# A nanobody against a DUF6922 protein

A phenylalanine sits on a helix of the target, a DUF6922 domain-containing protein from Pseudomonadota, where all three binding loops (CDRs) of the starting nanobody meet it. All structures and effects on binding described here are computed, and none has been measured.

Target sequence: MESVISSGIRPLFWDVDADRIDLVRNSDFVISRILEWTTPAALDWLEAHYSASRILEVNRSSRSISRRSRDFWNLWYGAAP

Starting nanobody: QVQLQESGGGLVQAGGSLRLSCKASGIDFRYSIVTWYRQAPGKERELVALIFTDDETKTVDSVKGRFTISRDNVQNTVYLEMNNLKPEDTAVYYCNAMSYLRRGTYWGQGTQVTVSS

Predicted structure:
Amino acid sequence: MESVISSGIRPLFWDVDADRIDLVRNSDFVISRILEWTTPAALDWLEAHYSASRILEVNRSSRSISRRSRDFWNLWYGAAP
Amino acid sequence: QVQLQESGGGLVQAGGSLRLSCKASGIDFRYSIVTWYRQAPGKERELVALIFTDDETKTVDSVKGRFTISRDNVQNTVYLEMNNLKPEDTAVYYCNAMSYLRRGTYWGQGTQVTVSS
Repeated sequence: MESVISSGIRPLFWDVDADRIDLVRNSDFVISRILEWTTPAALDWLEAHYSASRILEVNRSSRSISRRSRDFWNLWYGAAP
Repeated sequence: QVQLQESGGGLVQAGGSLRLSCKASGIDFRYSIVTWYRQAPGKERELVALIFTDDETKTVDSVKGRFTISRDNVQNTVYLEMNNLKPEDTAVYYCNAMSYLRRGTYWGQGTQVTVSS
């Protein structure tokens, strides 16, 4: 299990202890947070740790992502079928 | 050729106000998430505020109530209104755009804001 949130994106997890985040068990939470509160560094980190298909699955299903963010990321990744 | 051009920085006394502008060419801010960052000497670059394609905004707690981000789609420009400035707001302020229409992430060169007491 991977639990390390890099220092560059830790501020996005203001409401939890980032050292206790498990990148596998908490992947829905991690992906949802970054898609909603995105930054260039957070997006780079996200794509280094999760596949585009996994990111889009969470974008589609997560209840913590606003409609505006869901639409943005569908368009961002939507060059793929 | 995408260019983001920040302007409006300068020297201001504590309690004062500045308005920063970020004007784009080569992309359309209607299809972009636009973010202001700042970097103080010896510190990491930090998020200040962002504006989404639907004009919803998010602002970090340290500047909430003092800084306002807004967009003018006619001028293809994003603004950061900074009020009640404090010495700790001293930094280089950077504009960033993440655009899906011309998919990419683009940075400006930054504008210096210096707040003296």

Numbering runs sequentially along each chain and follows no antibody scheme. Each mutant is made from, and compared with, the baseline, meaning the best design so far.

## CDR3 and the target's helices

Binder M98 rests against target T38, P40 and W76. Would M98I disrupt binding?

Result: No, it enhances predicted binding and joins the baseline. I98 keeps P40 and W76, gives up T38, and reaches target L43 and F72. A compact, branched side chain probably fits this hydrophobic patch better than flexible methionine.

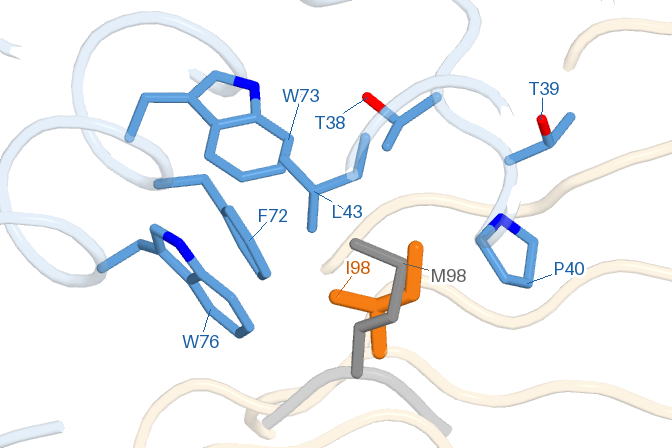
M98I, with the old side chain in gray, the new in orange, and target residues including P40, L43, F72 and W76 in blue. Each close-up shows one of several predicted models, with close polar atoms joined by dashes; only those that persist from model to model count as bonds in the text.

## Around F72, R68 and W76 of the target

Binder S32, in CDR1, only grazes target F72. How does S32E alter the interaction?

Result: The modelled interaction is diminished, so serine stays. E32 also just grazes F72, while binder T53 loses F72 and binder I98 loses target P40. The longer, charged side chain may shift how the loops sit.

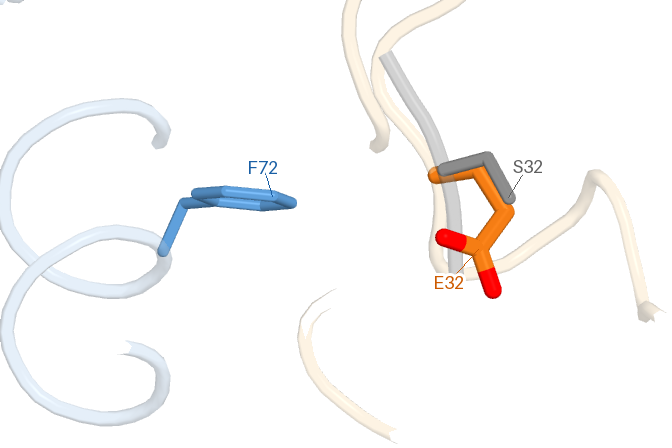
S32E beside target F72.

Binder Y31 makes only marginal contact with target F72. What does Y31W do to affinity?

Result: It lowers predicted affinity and is dropped. The larger ring remains at the fringe of F72, and the contacts do not explain the decline.

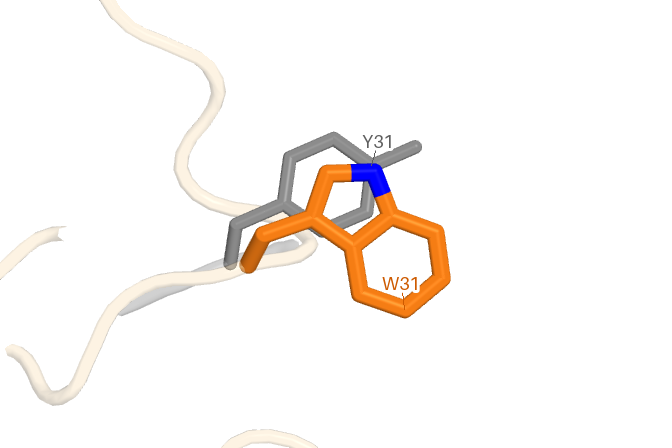
Y31W, with no target residue near enough to draw.

Binder E56, in CDR2, lies against target R68 and forms a salt bridge with it. Is binding lower or higher after E56W?

Result: Lower, as computed, so glutamate stays. W56 still touches R68 but cannot form the salt bridge. That loss seems to outweigh gains at binder K58, which hydrogen-bonds to the backbone of target E36 and no longer holds its positive charge near R68.

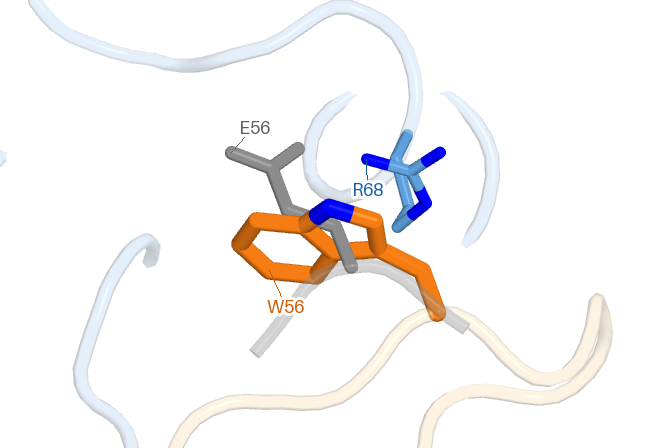
E56W beside target R68.

Binder S99, in CDR3, brushes target W76. Would S99D disrupt binding?

Result: Yes, predicted binding weakens, and the change is dropped. D99 still hardly reaches W76, and binder R103 loses its contact with that ring. The new negative charge might draw the arginine away.

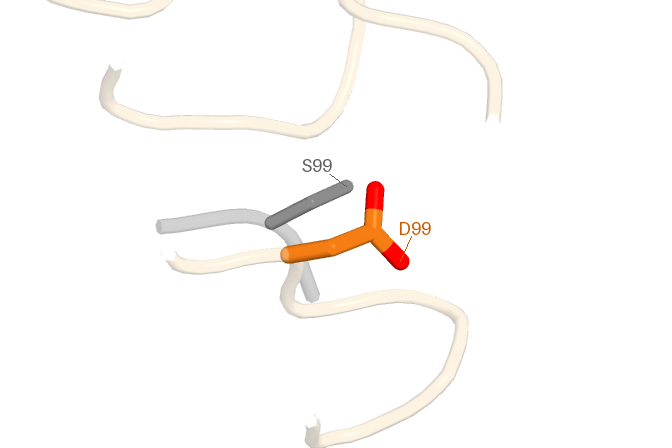
S99D, with no target residue within drawing distance.

Binder D54 touches target R68 and makes a salt bridge to it. How does D54W alter the interaction?

Result: The predicted interaction is greatly diminished, and aspartate stays. No reliable bound arrangement emerges, so the new contacts are unknown. Losing the charge pair and adding a bulky ring are both plausible causes.

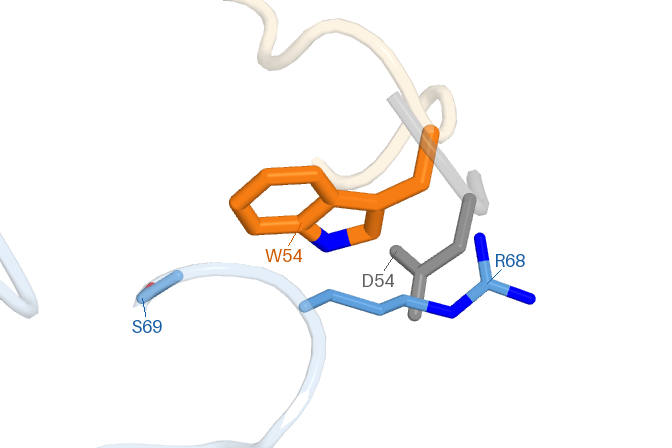
D54W near target R68 and S69.

Binder I98 nestles among target P40, L43, F72 and W76. What does I98R do to affinity?

Result: It lowers predicted affinity sharply, and the baseline stands. The nanobody can no longer be placed with confidence. Burying a long, charged side chain among nonpolar groups is probably too costly.

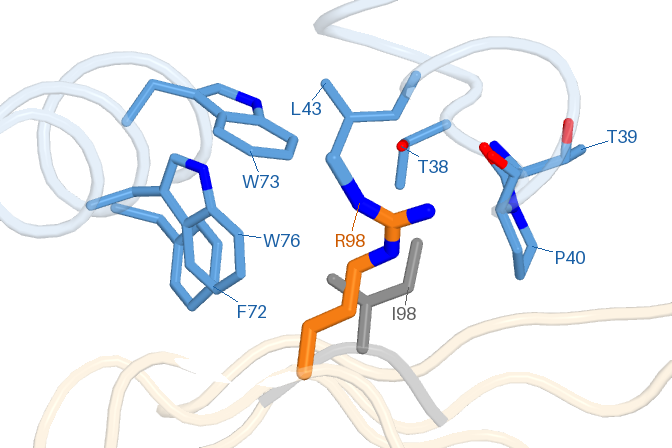
I98R among target residues including P40, L43, F72 and W76.

Binder I33 leans on target F72, while binder D54 pairs with target R68. Is binding lower or higher after I33V+D54F?

Result: Far lower in the prediction, with no dependable pose, and neither change is kept. The resemblance to D54W casts suspicion on D54F, but this mutant alone cannot separate the changes.

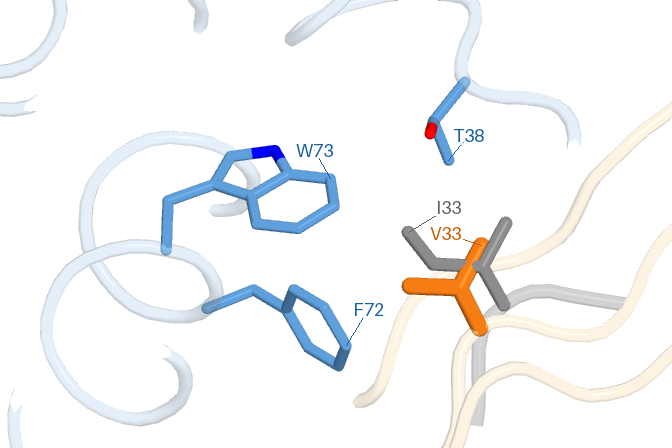
The I33V change near target T38, F72 and W73.

## CDR2 and the target's W37 loop

Binder F52 contacts target R68. Binder K58 touches target W37 and holds its positive charge close to that of R68. Would F52Y+K58H disrupt binding?

Result: No, predicted binding is enhanced, and both changes enter the baseline. Y52 keeps R68, adds W37 and hydrogen-bonds to the backbone of target T38, while H58 has no lasting contact with the target. Binder E56 gains W37, and binder W107 loses target P40. The new hydroxyl and the relief of charge repulsion may both help, though their shares are unknown.

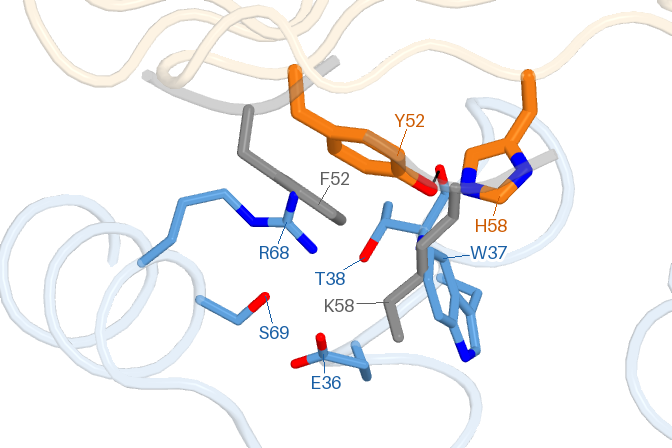
F52Y+K58H with target E36, W37, T38, R68 and S69.

## CDR1 and CDR3 along the target's F72 helix

Binder Y100 lies across target F72, L75 and W76. How does Y100S alter the interaction?

Result: The computed interaction is enhanced, and S100 is carried forward. Serine touches the same residues. Binder Y31 now reaches L75, binder Y52 hydrogen-bonds to the backbone of target W37, and binder R103 forms a salt bridge with target E47. Removing the ring probably lets the surrounding loops settle closer.

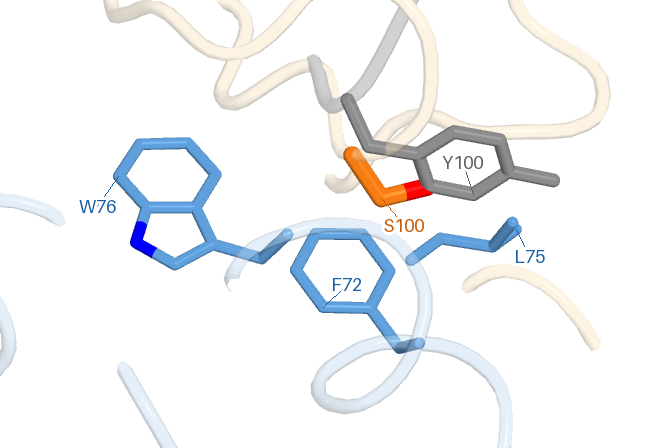
Y100S against target F72, L75 and W76.

Binder S100 now meets target F72, L75 and W76. What does S100A do to affinity?

Result: Nothing meaningful; predicted affinity holds steady, and serine remains. A100 keeps F72 and L75 but not W76, while binder L101 picks up L75. Small size appears to matter more than the hydroxyl.

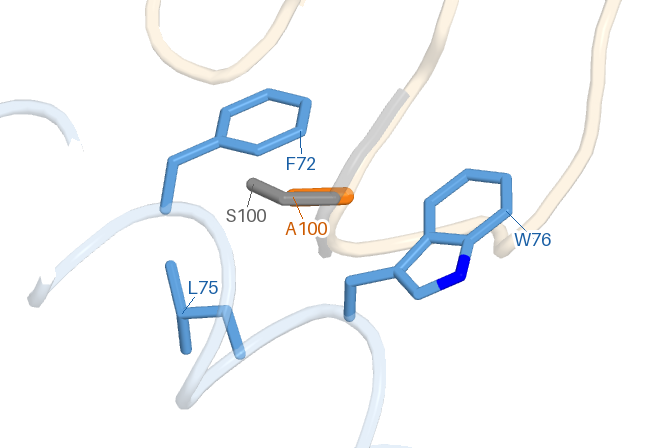
S100A against target F72, L75 and W76.

Binder S32 still only skims target F72. Is binding lower or higher after S32G?

Result: Neither; predicted binding is essentially the same, and the baseline is unchanged. Glycine is just as marginal to F72. The serine side chain seems to contribute little, even though glutamate is a poor substitute.

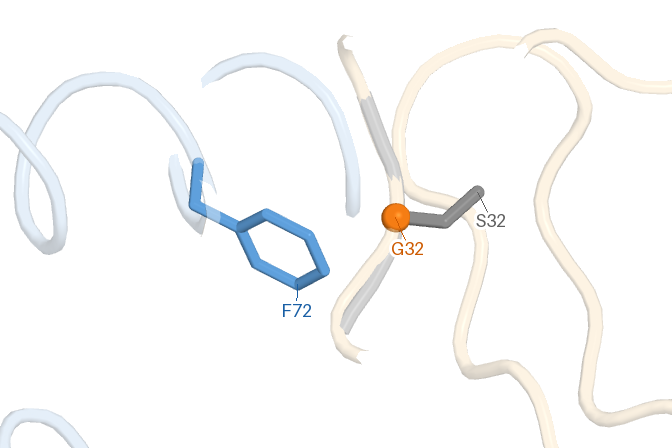
S32G beside target F72.

Binder S100 sits against target F72, L75 and W76. Would S100R disrupt binding?

Result: Yes, modelled binding is severely disrupted, so serine stays. R100 keeps F72 and L75 but loses W76. Binder Y31 parts from L75, and binder R103 from target Y77. Arginine probably crowds the site, and its charge may also repel R103.

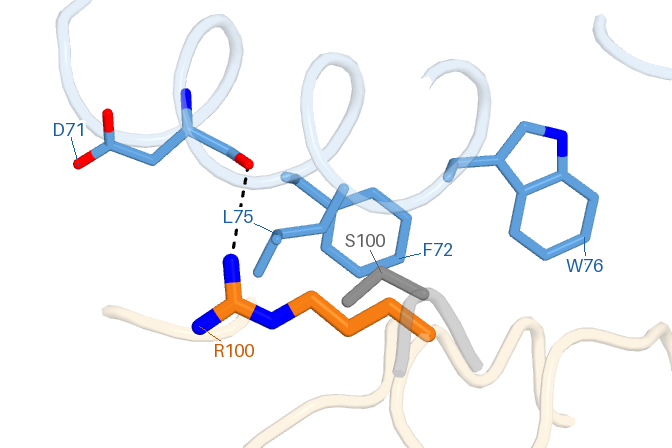
S100R near target D71, F72, L75 and W76.

How does S100L, replacing that same binder serine against target F72, L75 and W76, alter the interaction?

Result: The predicted interaction is diminished, and leucine is dropped. L100 retains serine's partners, but binder Y31 loses L75, and binder R103 loses both target Y77 and its salt bridge to target E47. Even on a hydrophobic surface, a hydrophobic side chain can apparently cost more in displaced neighbors than it gains.

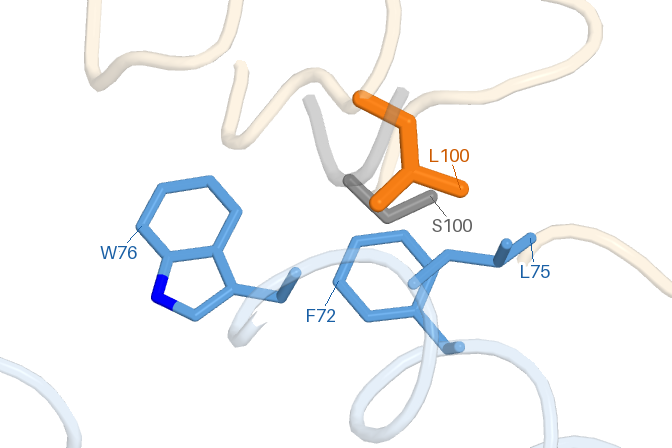
S100L against target F72, L75 and W76.

Binder N96 touches target P40, and binder S100 touches target F72, L75 and W76. What does N96W+S100Y do to affinity?

Result: It lowers predicted affinity greatly, and neither change is kept. W96 spreads over target T38, T39 and P40, while Y100 meets F72 and L75 but not W76. Binder Y37, Y52 and E56 gain contacts, whereas binder Y31, T35 and L50 lose target L75, P40 and T39, respectively. The added bulk may reseat the nanobody. Tyrosine has already fared worse than serine at 100, but the effect of N96W alone is unknown.

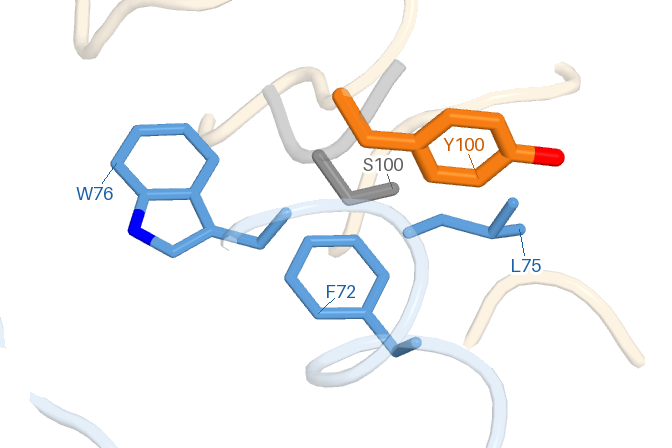
The S100Y change against target F72, L75 and W76.

Binder I98 occupies the patch formed by target P40, L43, F72 and W76. Is binding lower or higher after I98D?

Result: Much lower, as modelled, and isoleucine stays. No trustworthy pose is found. Since arginine also fares badly here, the patch appears to reject charge of either sign.

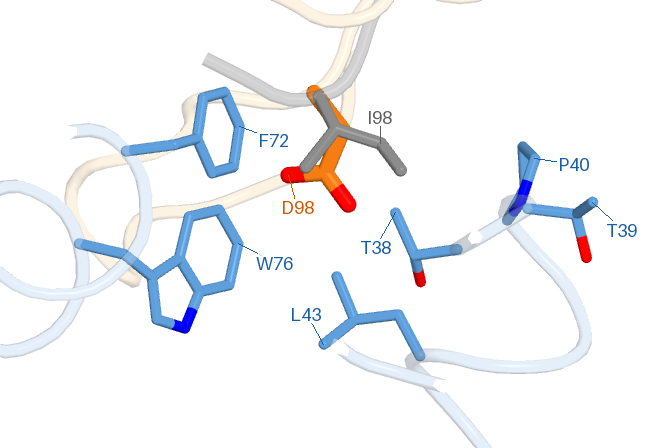
I98D laid onto the earlier design's pose, among target residues including P40, L43, F72 and W76.

Binder I33 rests on target F72. Would I33V alone disrupt binding?

Result: No, predicted binding looks undisturbed, and the baseline keeps isoleucine. V33 still reaches F72, so the shorter branched side chain seems sufficient, and binder Y52 adds packing against target T38. This points to D54F as the likely source of harm in I33V+D54F, although the baseline has since changed.

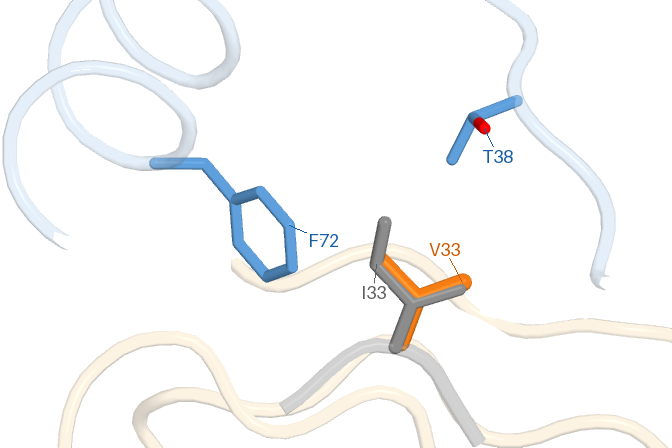
I33V near target T38 and F72.

Binder S100 adjoins target F72, L75 and W76. How does S100N alter the interaction?

Result: The computed interaction is diminished, and serine is retained. N100 keeps those partners and adds a hydrogen bond to the F72 backbone, yet binder Y31 loses L75 and binder R103 loses target Y77. The new bond apparently does not repay the extra bulk.

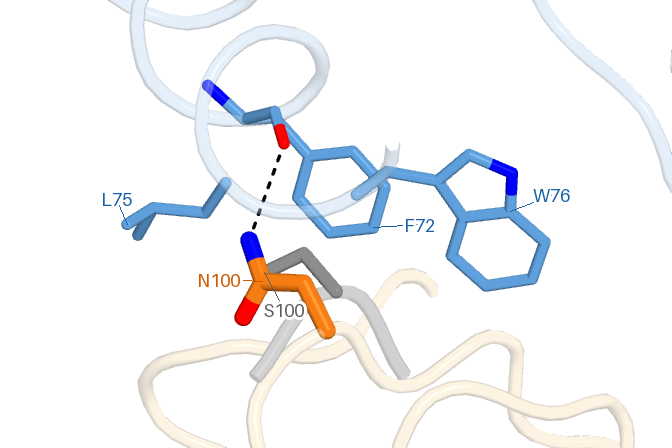
S100N against target F72, L75 and W76.

## The whole interface

The best design carries F52Y+K58H+M98I+Y100S. It is predicted to bind far better than the starting nanobody, and its interface is modelled with confidence.

Final nanobody: QVQLQESGGGLVQAGGSLRLSCKASGIDFRYSIVTWYRQAPGKERELVALIYTDDETHTVDSVKGRFTISRDNVQNTVYLEMNNLKPEDTAVYYCNAISSLRRGTYWGQGTQVTVSS

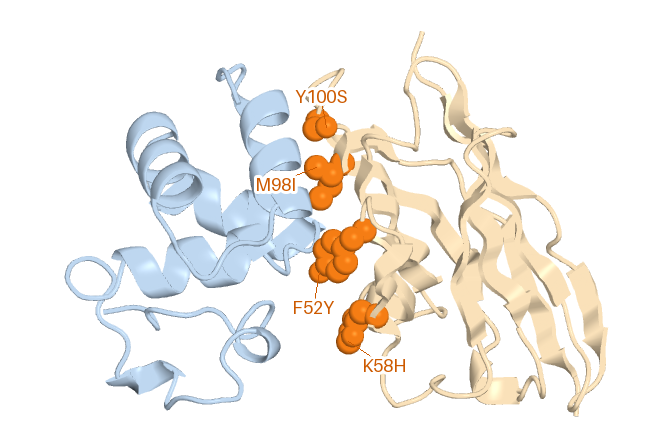
The final complex, with the target pale blue, the binder pale orange, and side chains that differ from the start as orange spheres.

The predictions favor a branched hydrophobic residue at binder position 98, where isoleucine meets target P40, L43, F72 and W76. Position 100 does best with serine or alanine, apparently leaving room for binder Y31 and R103 to reach the target. Either isoleucine or valine serves at 33, against target F72.

Around target R68, they favor acidic residues at binder positions 54 and 56. They also favor tyrosine at 52, hydrogen-bonded to the backbone of target W37 and T38, together with histidine in place of lysine at 58, a pair tested only jointly.

The binder features to avoid, by these predictions, are charge at 98, bulk at 100 and aromatic rings in place of the acids facing R68, along with tryptophan at 31, glutamate at 32 and aspartate at 99 on the rim.